A long, largely nonpolar surface interrupted by amide side chains poses a double problem: a binder must cover the exposed hydrocarbon while accommodating the polar groups within it. The target here, a bacterial phasin domain-containing protein, presents such a surface, mostly along its helices. The starting design is a 93-residue minibinder that meets it with two helices.

Target sequence: MAKNNPFTEFFSKNDFAKAFEQYQNLPFDMNSLLETQRKNIQALTEAQQHAMEGIQAIAQRQAQIVSQIVQDNSAIAKELMGEGTPEEKFSKNADMFKRIYERTIANLEELSEMVSKANNETGKIISKRVSASMNEIKGSVAEKKQQKKAA

Starting binder sequence: MSFEERFEKSSKKITVANLYFIRDEVFSSILKHLKDALEELKEELEKIDDDDDDDEKIIIHLMAFNIEGLLKALKKMKKRLDKFFKKIVKKIK

Backbone model:
């Protein structure tokens, strides 16, 4: 019975050694496959490092933004506890309130951009490696077949 | 509890939640790219499944094996990132 779906069995039951044994007499270079897997692991390690660095930078920036908010709230509280009517305090400090609002918005936008950048950089590394690994496999098989024909 | 103490406590909770959200967004992007590539390979294999004796079937199986290796490595990467996040969370506290 040779009509099973080997794709499903390949992923659910077989390890690399069994898959290699099943296709051992096919026109491809095992050393090229091992090199492609080595490059894959290197690329995922690089992506992991970039993700960890991006996450750490985002956490540091977020802590800075929180600290600024605490400082801004302390400044507001100090002005509100001073003497004067609410109208006088608001008029006197309107520029400060505007600057704090604008700074907070700008800081949150920067944080959003950092998140987007980290995601895109990590995804680019993986996408490029996937495409390159497929081309390496296709090229390795094609080169081996050409060598056999030339003999 | 004073306003400043309540604000600091809430800020630490928000920071931790945001870090876990960012982690999940990064992993979701990577996982999606790999799963989409694997699904594309499965679709290509189904188009070729007319008869035996195809070099294209062999290439697709090798490519699928390659993507499976990447998915296994992603699981290891997730474990390492989870450890890294736990260290950051402890330092925030």
């Amino acid at each position: 019975m040779a009509k099973n779906n080997p794709f499903t069995e390949f992923f659910s039951k077989n390890d690399f050694a069994k898959a290699f044994e099943q296709y051992q007499n096919l026109p491809f270079d095992m050393n090229s496959l091992l090199e492609t897997q080595r490059k894959n692991i290197q690329a995922l390690t690089e992506a992991q490092q970039h993700a960890m660095e991006g996450i750490q930078a985002i956490a540091q920036r977020q802590a800075q933004i929180v600290s600024q908010i605490v400082q801004d709230n302390s400044a507001i509280a100090k002005e509100l506890m001073g003497e004067g009517t609410p109208e006088e305090k608001f008029s006197k400090n309107a520029d400060m309130f505007k600057r704090i609002y604008e700074r907070t918005i700008a800081n949150l936008e920067e944080l959003s951009e950092m998140v987007s950048k980290a995601n895109n950089e990590t995804g680019k590394i993986i996408s490029k490696r996937v495409s390159a690994s497929m081309n390496e496999i296709k090229g390795s098989v094609a080169e081996k077949k050409q060598q056999k024909k030339a003999a | 509890m004073s306003f400043e103490e309540r604000f600091e406590k809430s800020s630490k909770k928000i920071t931790v939640a945001n870090l876990y959200f960012i982690r999940d967004e990064v992993f979701s992007s990577i996982l999606k790219h790999l799963k989409d590539a694997l699904e594309e390979l499965k679709e290509e294999l189904e188009k070729i499944d007319d008869d035996d004796d195809d070099d294209e079937k062999i290439i697709i199986h090798l490519m699928a094996f390659n993507i499976e290796g990447l998915l296994k490595a992603l699981k290891k990467m997730k474990k390492r990132l989870d450890k890294f996040f736990k260290k950051i969370v402890k330092k925030i506290k």

All structures and effects on binding described here come from computation, not from measurement.

## Trial 1: Positions 34 and 55

The binder receives two mutations, L to M at position 34 in helix 1 and D to N at position 55 in helix 2. L34 rests against target I126, and D55 forms a salt bridge with target K145. Predicted binding is essentially unchanged, and the starting design remains the current lead. M34 still meets I126, whereas neutral N55 only grazes K145, suggesting that the salt bridge is dispensable.

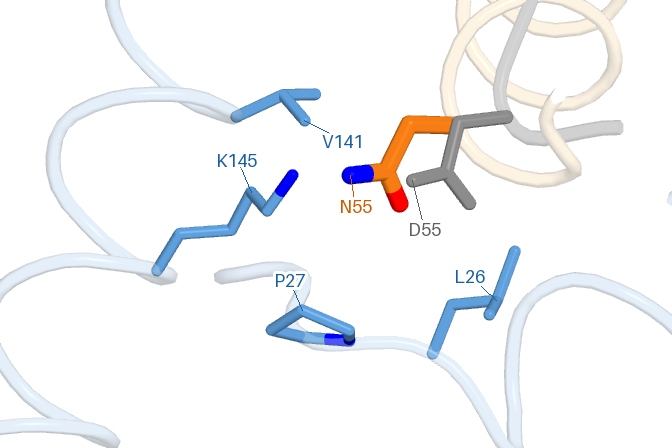
D to N at position 55 near target L26, P27, V141 and K145, with the old side chain gray, the new one orange and target residues blue. Only one of the repeated predictions is pictured each time, with dashes for its possible hydrogen bonds; only those that persist from model to model count as bonds in the text.

## Trial 2: Position 73

In helix 2, A to Q at position 73 replaces a methyl group that scarcely reaches target L44. Predicted affinity increases, and the mutation is kept. Q73 lies against target I41 and L44, probably because its methylene groups span a gap that alanine cannot.

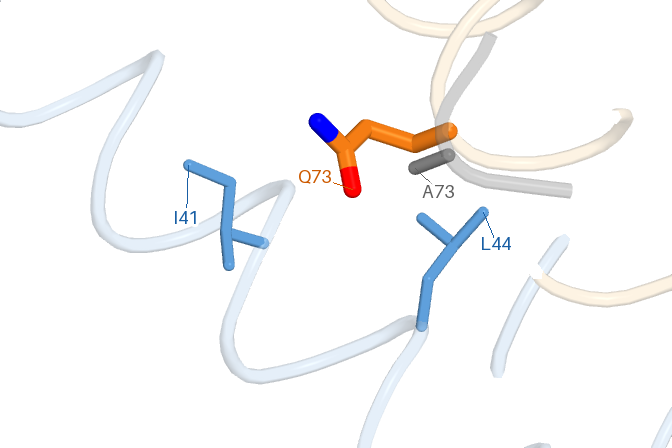
A to Q at position 73, with target I41 and L44.

## Trial 3: Position 81

Further along helix 2, L to A at position 81 alters a residue touching target A51 and M52. The predicted loss is large, so leucine stays. A81 only brushes target Q48 and M52, while binder R80 and F84 lose contact with target Q48 and I55, respectively. Leucine's bulk appears to support packing across this whole patch.

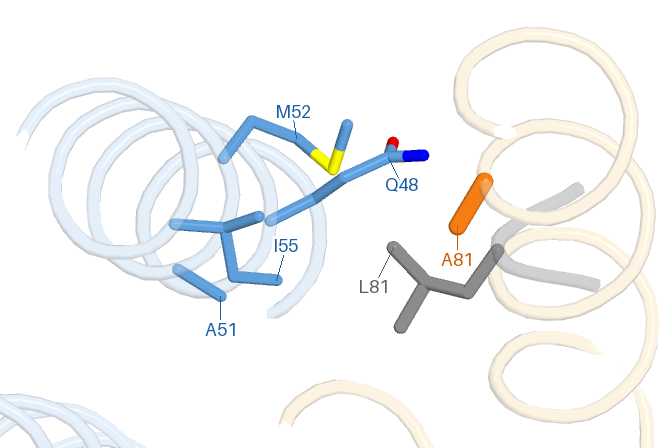
L to A at position 81, with target Q48, A51, M52 and I55.

## Trial 4: Position 67

I to Y at position 67 puts an aromatic ring where helix 2 meets target M134. Predicted affinity holds about level, and the current lead stands. Y67 makes no persistent target contact, which implies that the isoleucine contributes little.

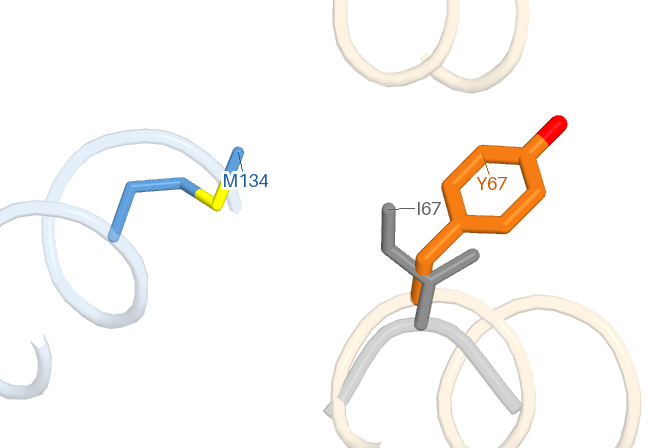
I to Y at position 67, with target M134.

## Trial 5: Positions 30 and 41

Helix 1 takes I to M at position 30 and L to K at position 41. I30 touches target I126, while L41 has no stable partner on the target. Predicted binding is improved, and both mutations are carried forward. M30 spans target T122 and I126, and K41 lies against target M134. Longer, flexible side chains plausibly extend the helix's reach, but neither mutation can be credited alone. Binder E4 and N18 also gain hydrogen bonds to target S74 and Q62, respectively.

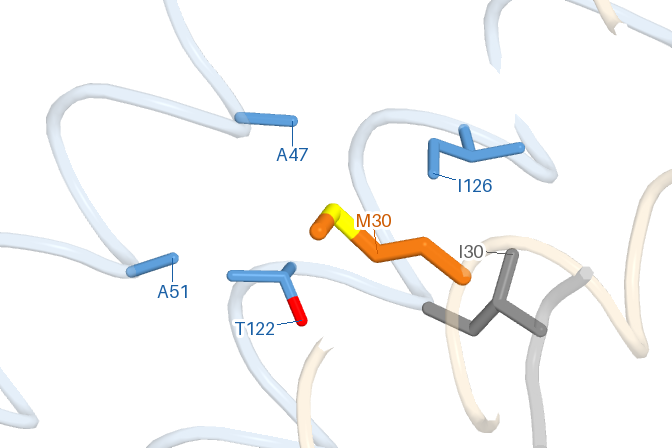
I to M at position 30, with the old binder overlaid on the new pose beside target A47, A51, T122 and I126.

## Trial 6: Position 26

V to I at position 26 adds one carbon to a helix 1 residue facing target A51. The variant is expected to be a stronger binder and becomes the current lead. I26 instead contacts target I55 and A118, apparently bridging two nonpolar sites far apart in the target's sequence.

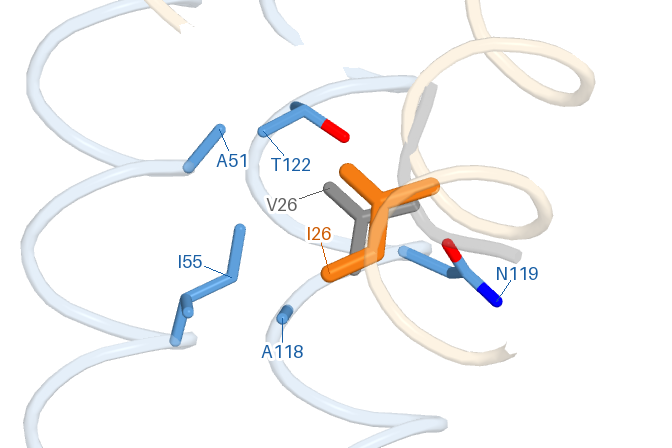
V to I at position 26, with target A51, I55, A118, N119 and T122.

## Trial 7: Position 11

Early in helix 1, S to L at position 11 replaces a small polar residue in marginal contact with target V66. The result is a predicted gain, and leucine joins the current lead. L11 settles against target V66 and I69, an aliphatic patch that likely suits hydrocarbon better than a hydroxyl group.

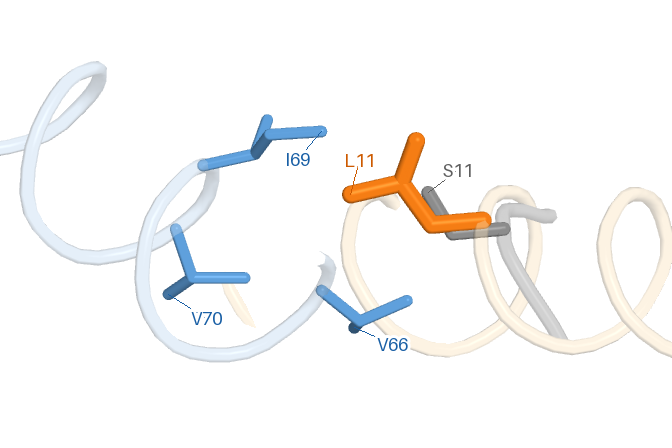
S to L at position 11, with target V66, I69 and V70.

## Trial 8: Position 77

M to N at position 77 changes a helix 2 residue that contacts target L44 and T45 and has a backbone hydrogen bond with target Q48. Predicted binding is about the same, so methionine remains. N77 gives up L44 and T45 but both touches and hydrogen-bonds to Q48, perhaps an even exchange.

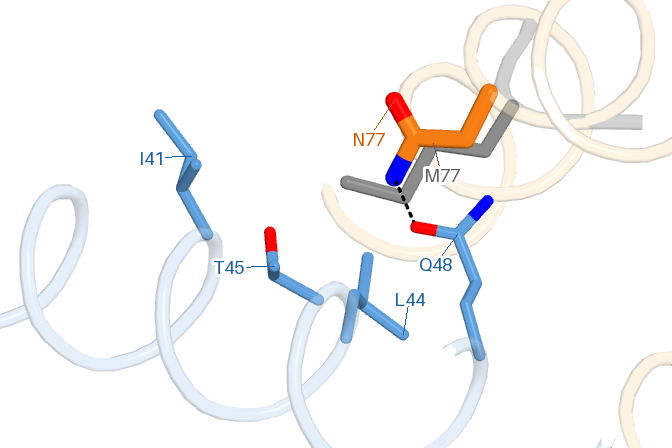
M to N at position 77, with target I41, L44, T45 and Q48.

## Trial 9: Position 33

H to I at position 33 replaces a helix 1 imidazole lying over target G123. Predicted affinity hardly moves, and histidine is retained. I33 reaches target I126 as well as G123, but binder M30 and L34 already cover I126, possibly leaving little to bury.

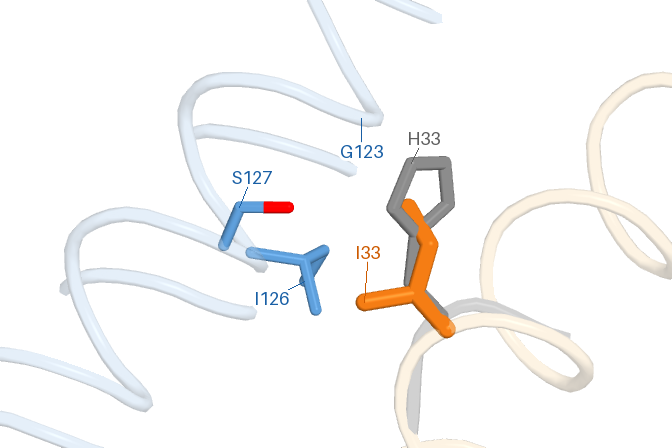
H to I at position 33, with target G123, I126 and S127.

## Trial 10: Position 80

In helix 2, R to T at position 80 shortens and neutralizes a side chain resting on target Q48. With predicted binding effectively unchanged, the mutation is set aside. T80 only skims target Q48 and M52, so arginine's contact seems to matter little.

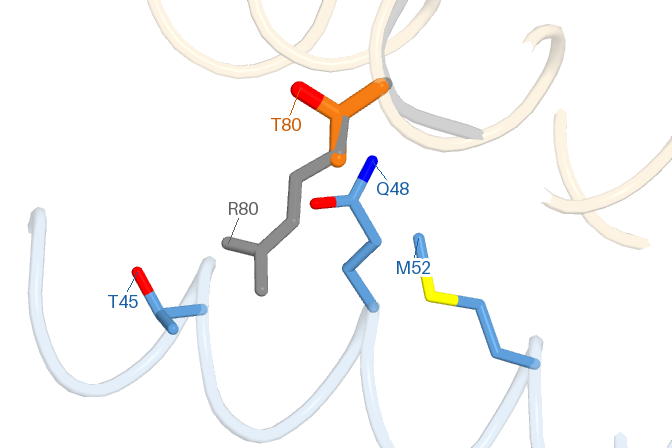
R to T at position 80, with target T45, Q48 and M52.

## Trial 11: Positions 58 and 84

This trial pairs I to L at position 58 with F to Q at position 84, toward opposite ends of helix 2. I58 touches P27 in a target loop, and F84 touches target M52. Predicted affinity is similar, and neither mutation is kept. L58 holds P27 and adds target V141, while Q84 still meets M52. Both sites may be tolerant, although opposing effects could cancel.

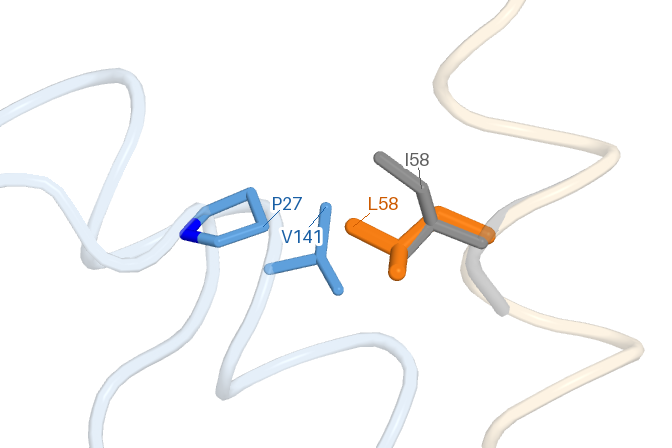
I to L at position 58, with target P27 and V141.

## Trial 12: Position 26

I to F at position 26 enlarges the helix 1 residue that contacts target I55 and A118. Predicted affinity decreases, and isoleucine stays. F26 trades those partners for target A51, N119 and T122, while binder I22 and H33 lose target I58 and G123, respectively. Since isoleucine is also favored over valine, the site seems to select for fit, with the ring probably too bulky.

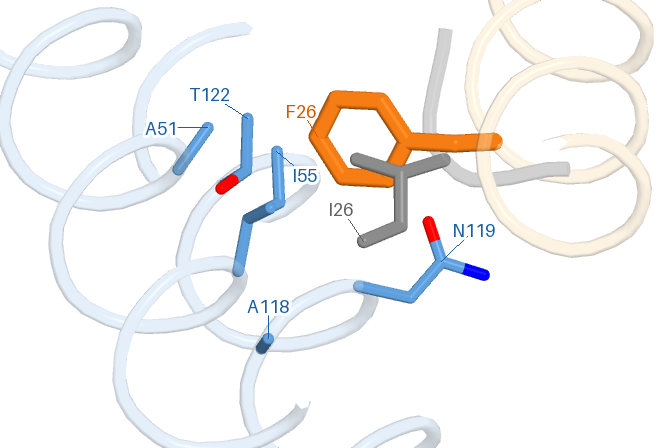
I to F at position 26, with target A51, I55, A118, N119 and T122.

## Trial 13: Position 80

R to I at position 80 substitutes a branched hydrocarbon for the arginine against target Q48. No appreciable change in binding is predicted, and the current lead stands. I80 preserves the contact, suggesting that it needs no positive charge.

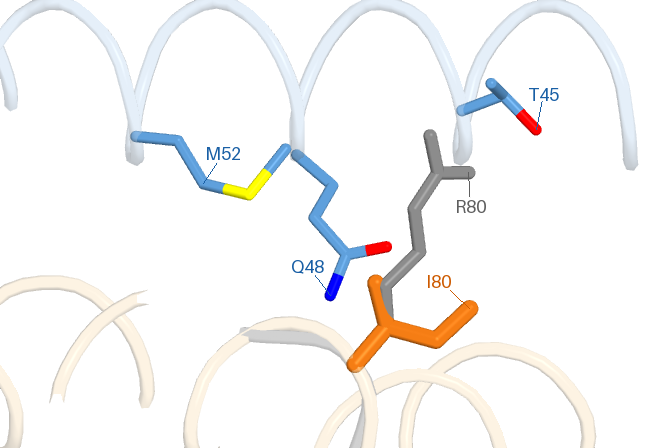
R to I at position 80, with target T45, Q48 and M52.

## Trial 14: Position 74

L to F at position 74 modifies a helix 2 contact with target L44. The variant is expected to bind about equally well and is not adopted. F74 only grazes L44, while binder L81 gains contacts with target A51 and M52, which may compensate.

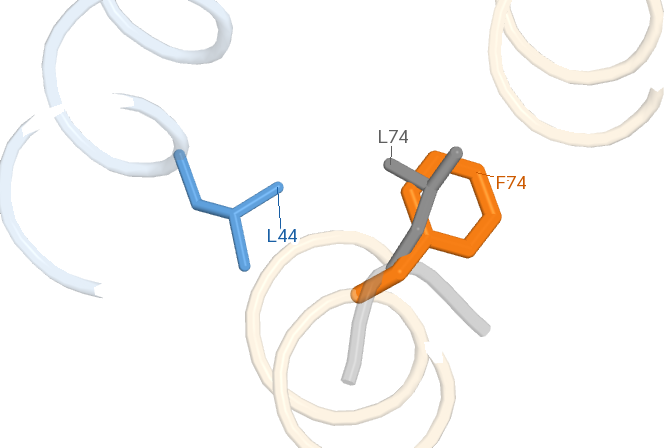
L to F at position 74, with target L44.

## Trial 15: Position 62

L to I at position 62 moves the branch point of a helix 2 side chain set among target F28, L33 and I137. Predicted binding is practically unchanged, so leucine remains. I62 keeps F28 and I137 and exchanges L33 for target F20; this nonpolar cluster apparently accepts either isomer.

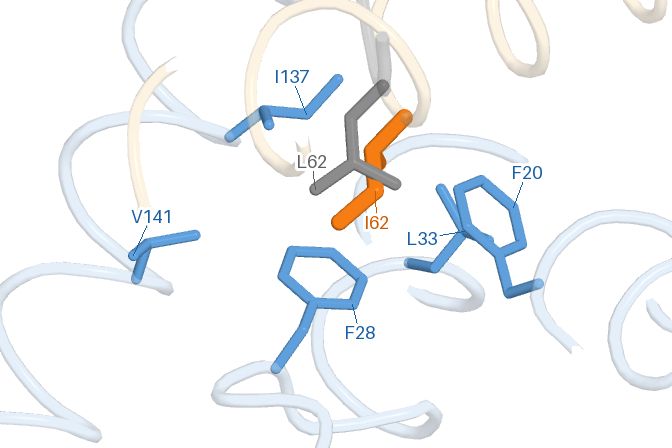
L to I at position 62, with target F20, F28, L33, I137 and V141.

## Trial 16: Position 18

In helix 1, N to S at position 18 shortens a residue hydrogen-bonded to target Q62. Predicted affinity stays much the same, and asparagine is retained. S18 also bonds to Q62, so a hydroxyl can seemingly stand in for the amide.

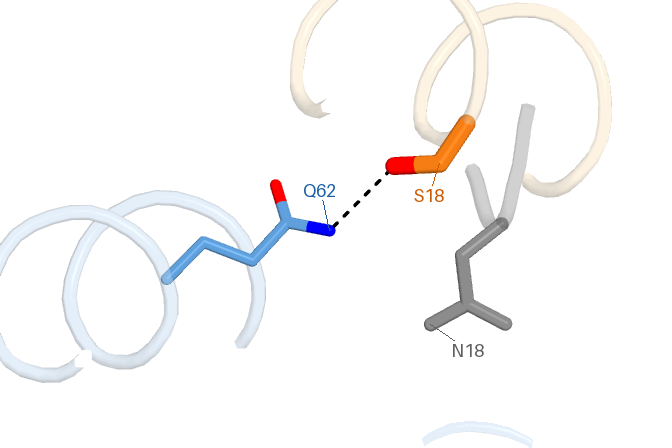
N to S at position 18, with target Q62.

## Trial 17: Position 80

R to S at position 80 places a small polar residue where arginine meets target Q48. Predicted binding is again about level, and the mutation is not kept. S80 makes only glancing contact with target Q48 and M52, reinforcing the inference that this position is permissive.

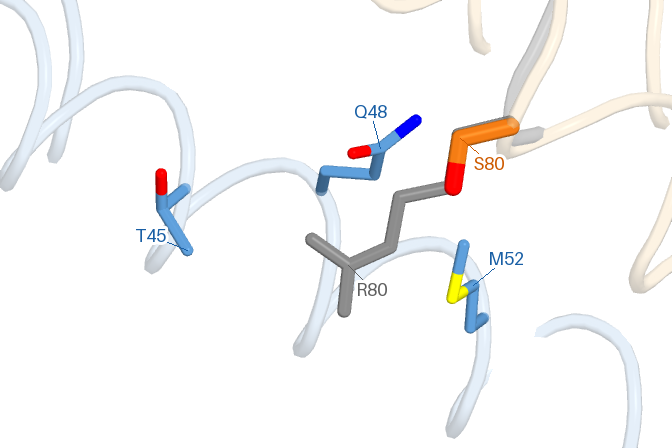
R to S at position 80, with target T45, Q48 and M52.

## The resulting interface

The best design is the one from trial 7: MSFEERFEKSLKKITVANLYFIRDEIFSSMLKHLKDALEEKKEELEKIDDDDDDDEKIIIHLMAFNIEGLLKQLKKMKKRLDKFFKKIVKKIK

It carries the new residues L11, I26, M30, K41 and Q73. It is expected to be a much stronger binder than the starting design, and its interface is modelled with confidence.

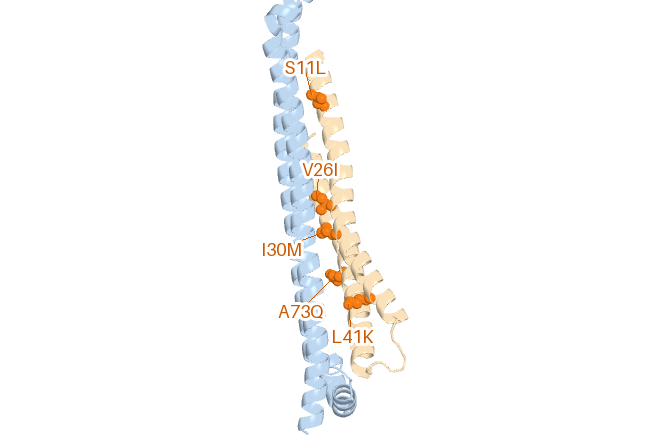
The final complex, with the target pale blue, the binder pale orange and side chains that differ from the start as orange spheres.

The predictions favor aliphatic side chains sized to the target's nonpolar patches. The clearest cases are binder L11 against target V66 and I69, binder I26 against target I55 and A118, and binder L81 near target A51 and M52, although its direct contacts vary between models. Reach also appears useful, as with binder Q73 beside target I41 and L44, and binder M30 and K41, which are supported only as a pair.

Among the polar contacts, binder N18 or S18 can hydrogen-bond to target Q62, while the untested binder N66 bonds to target N40 and S133. Binder position 80 tolerates varied chemistry, and aromatic rings at 67 or 74 bring no predicted benefit. The changes that the predictions disfavor are trimming position 81 to alanine and enlarging position 26 to phenylalanine.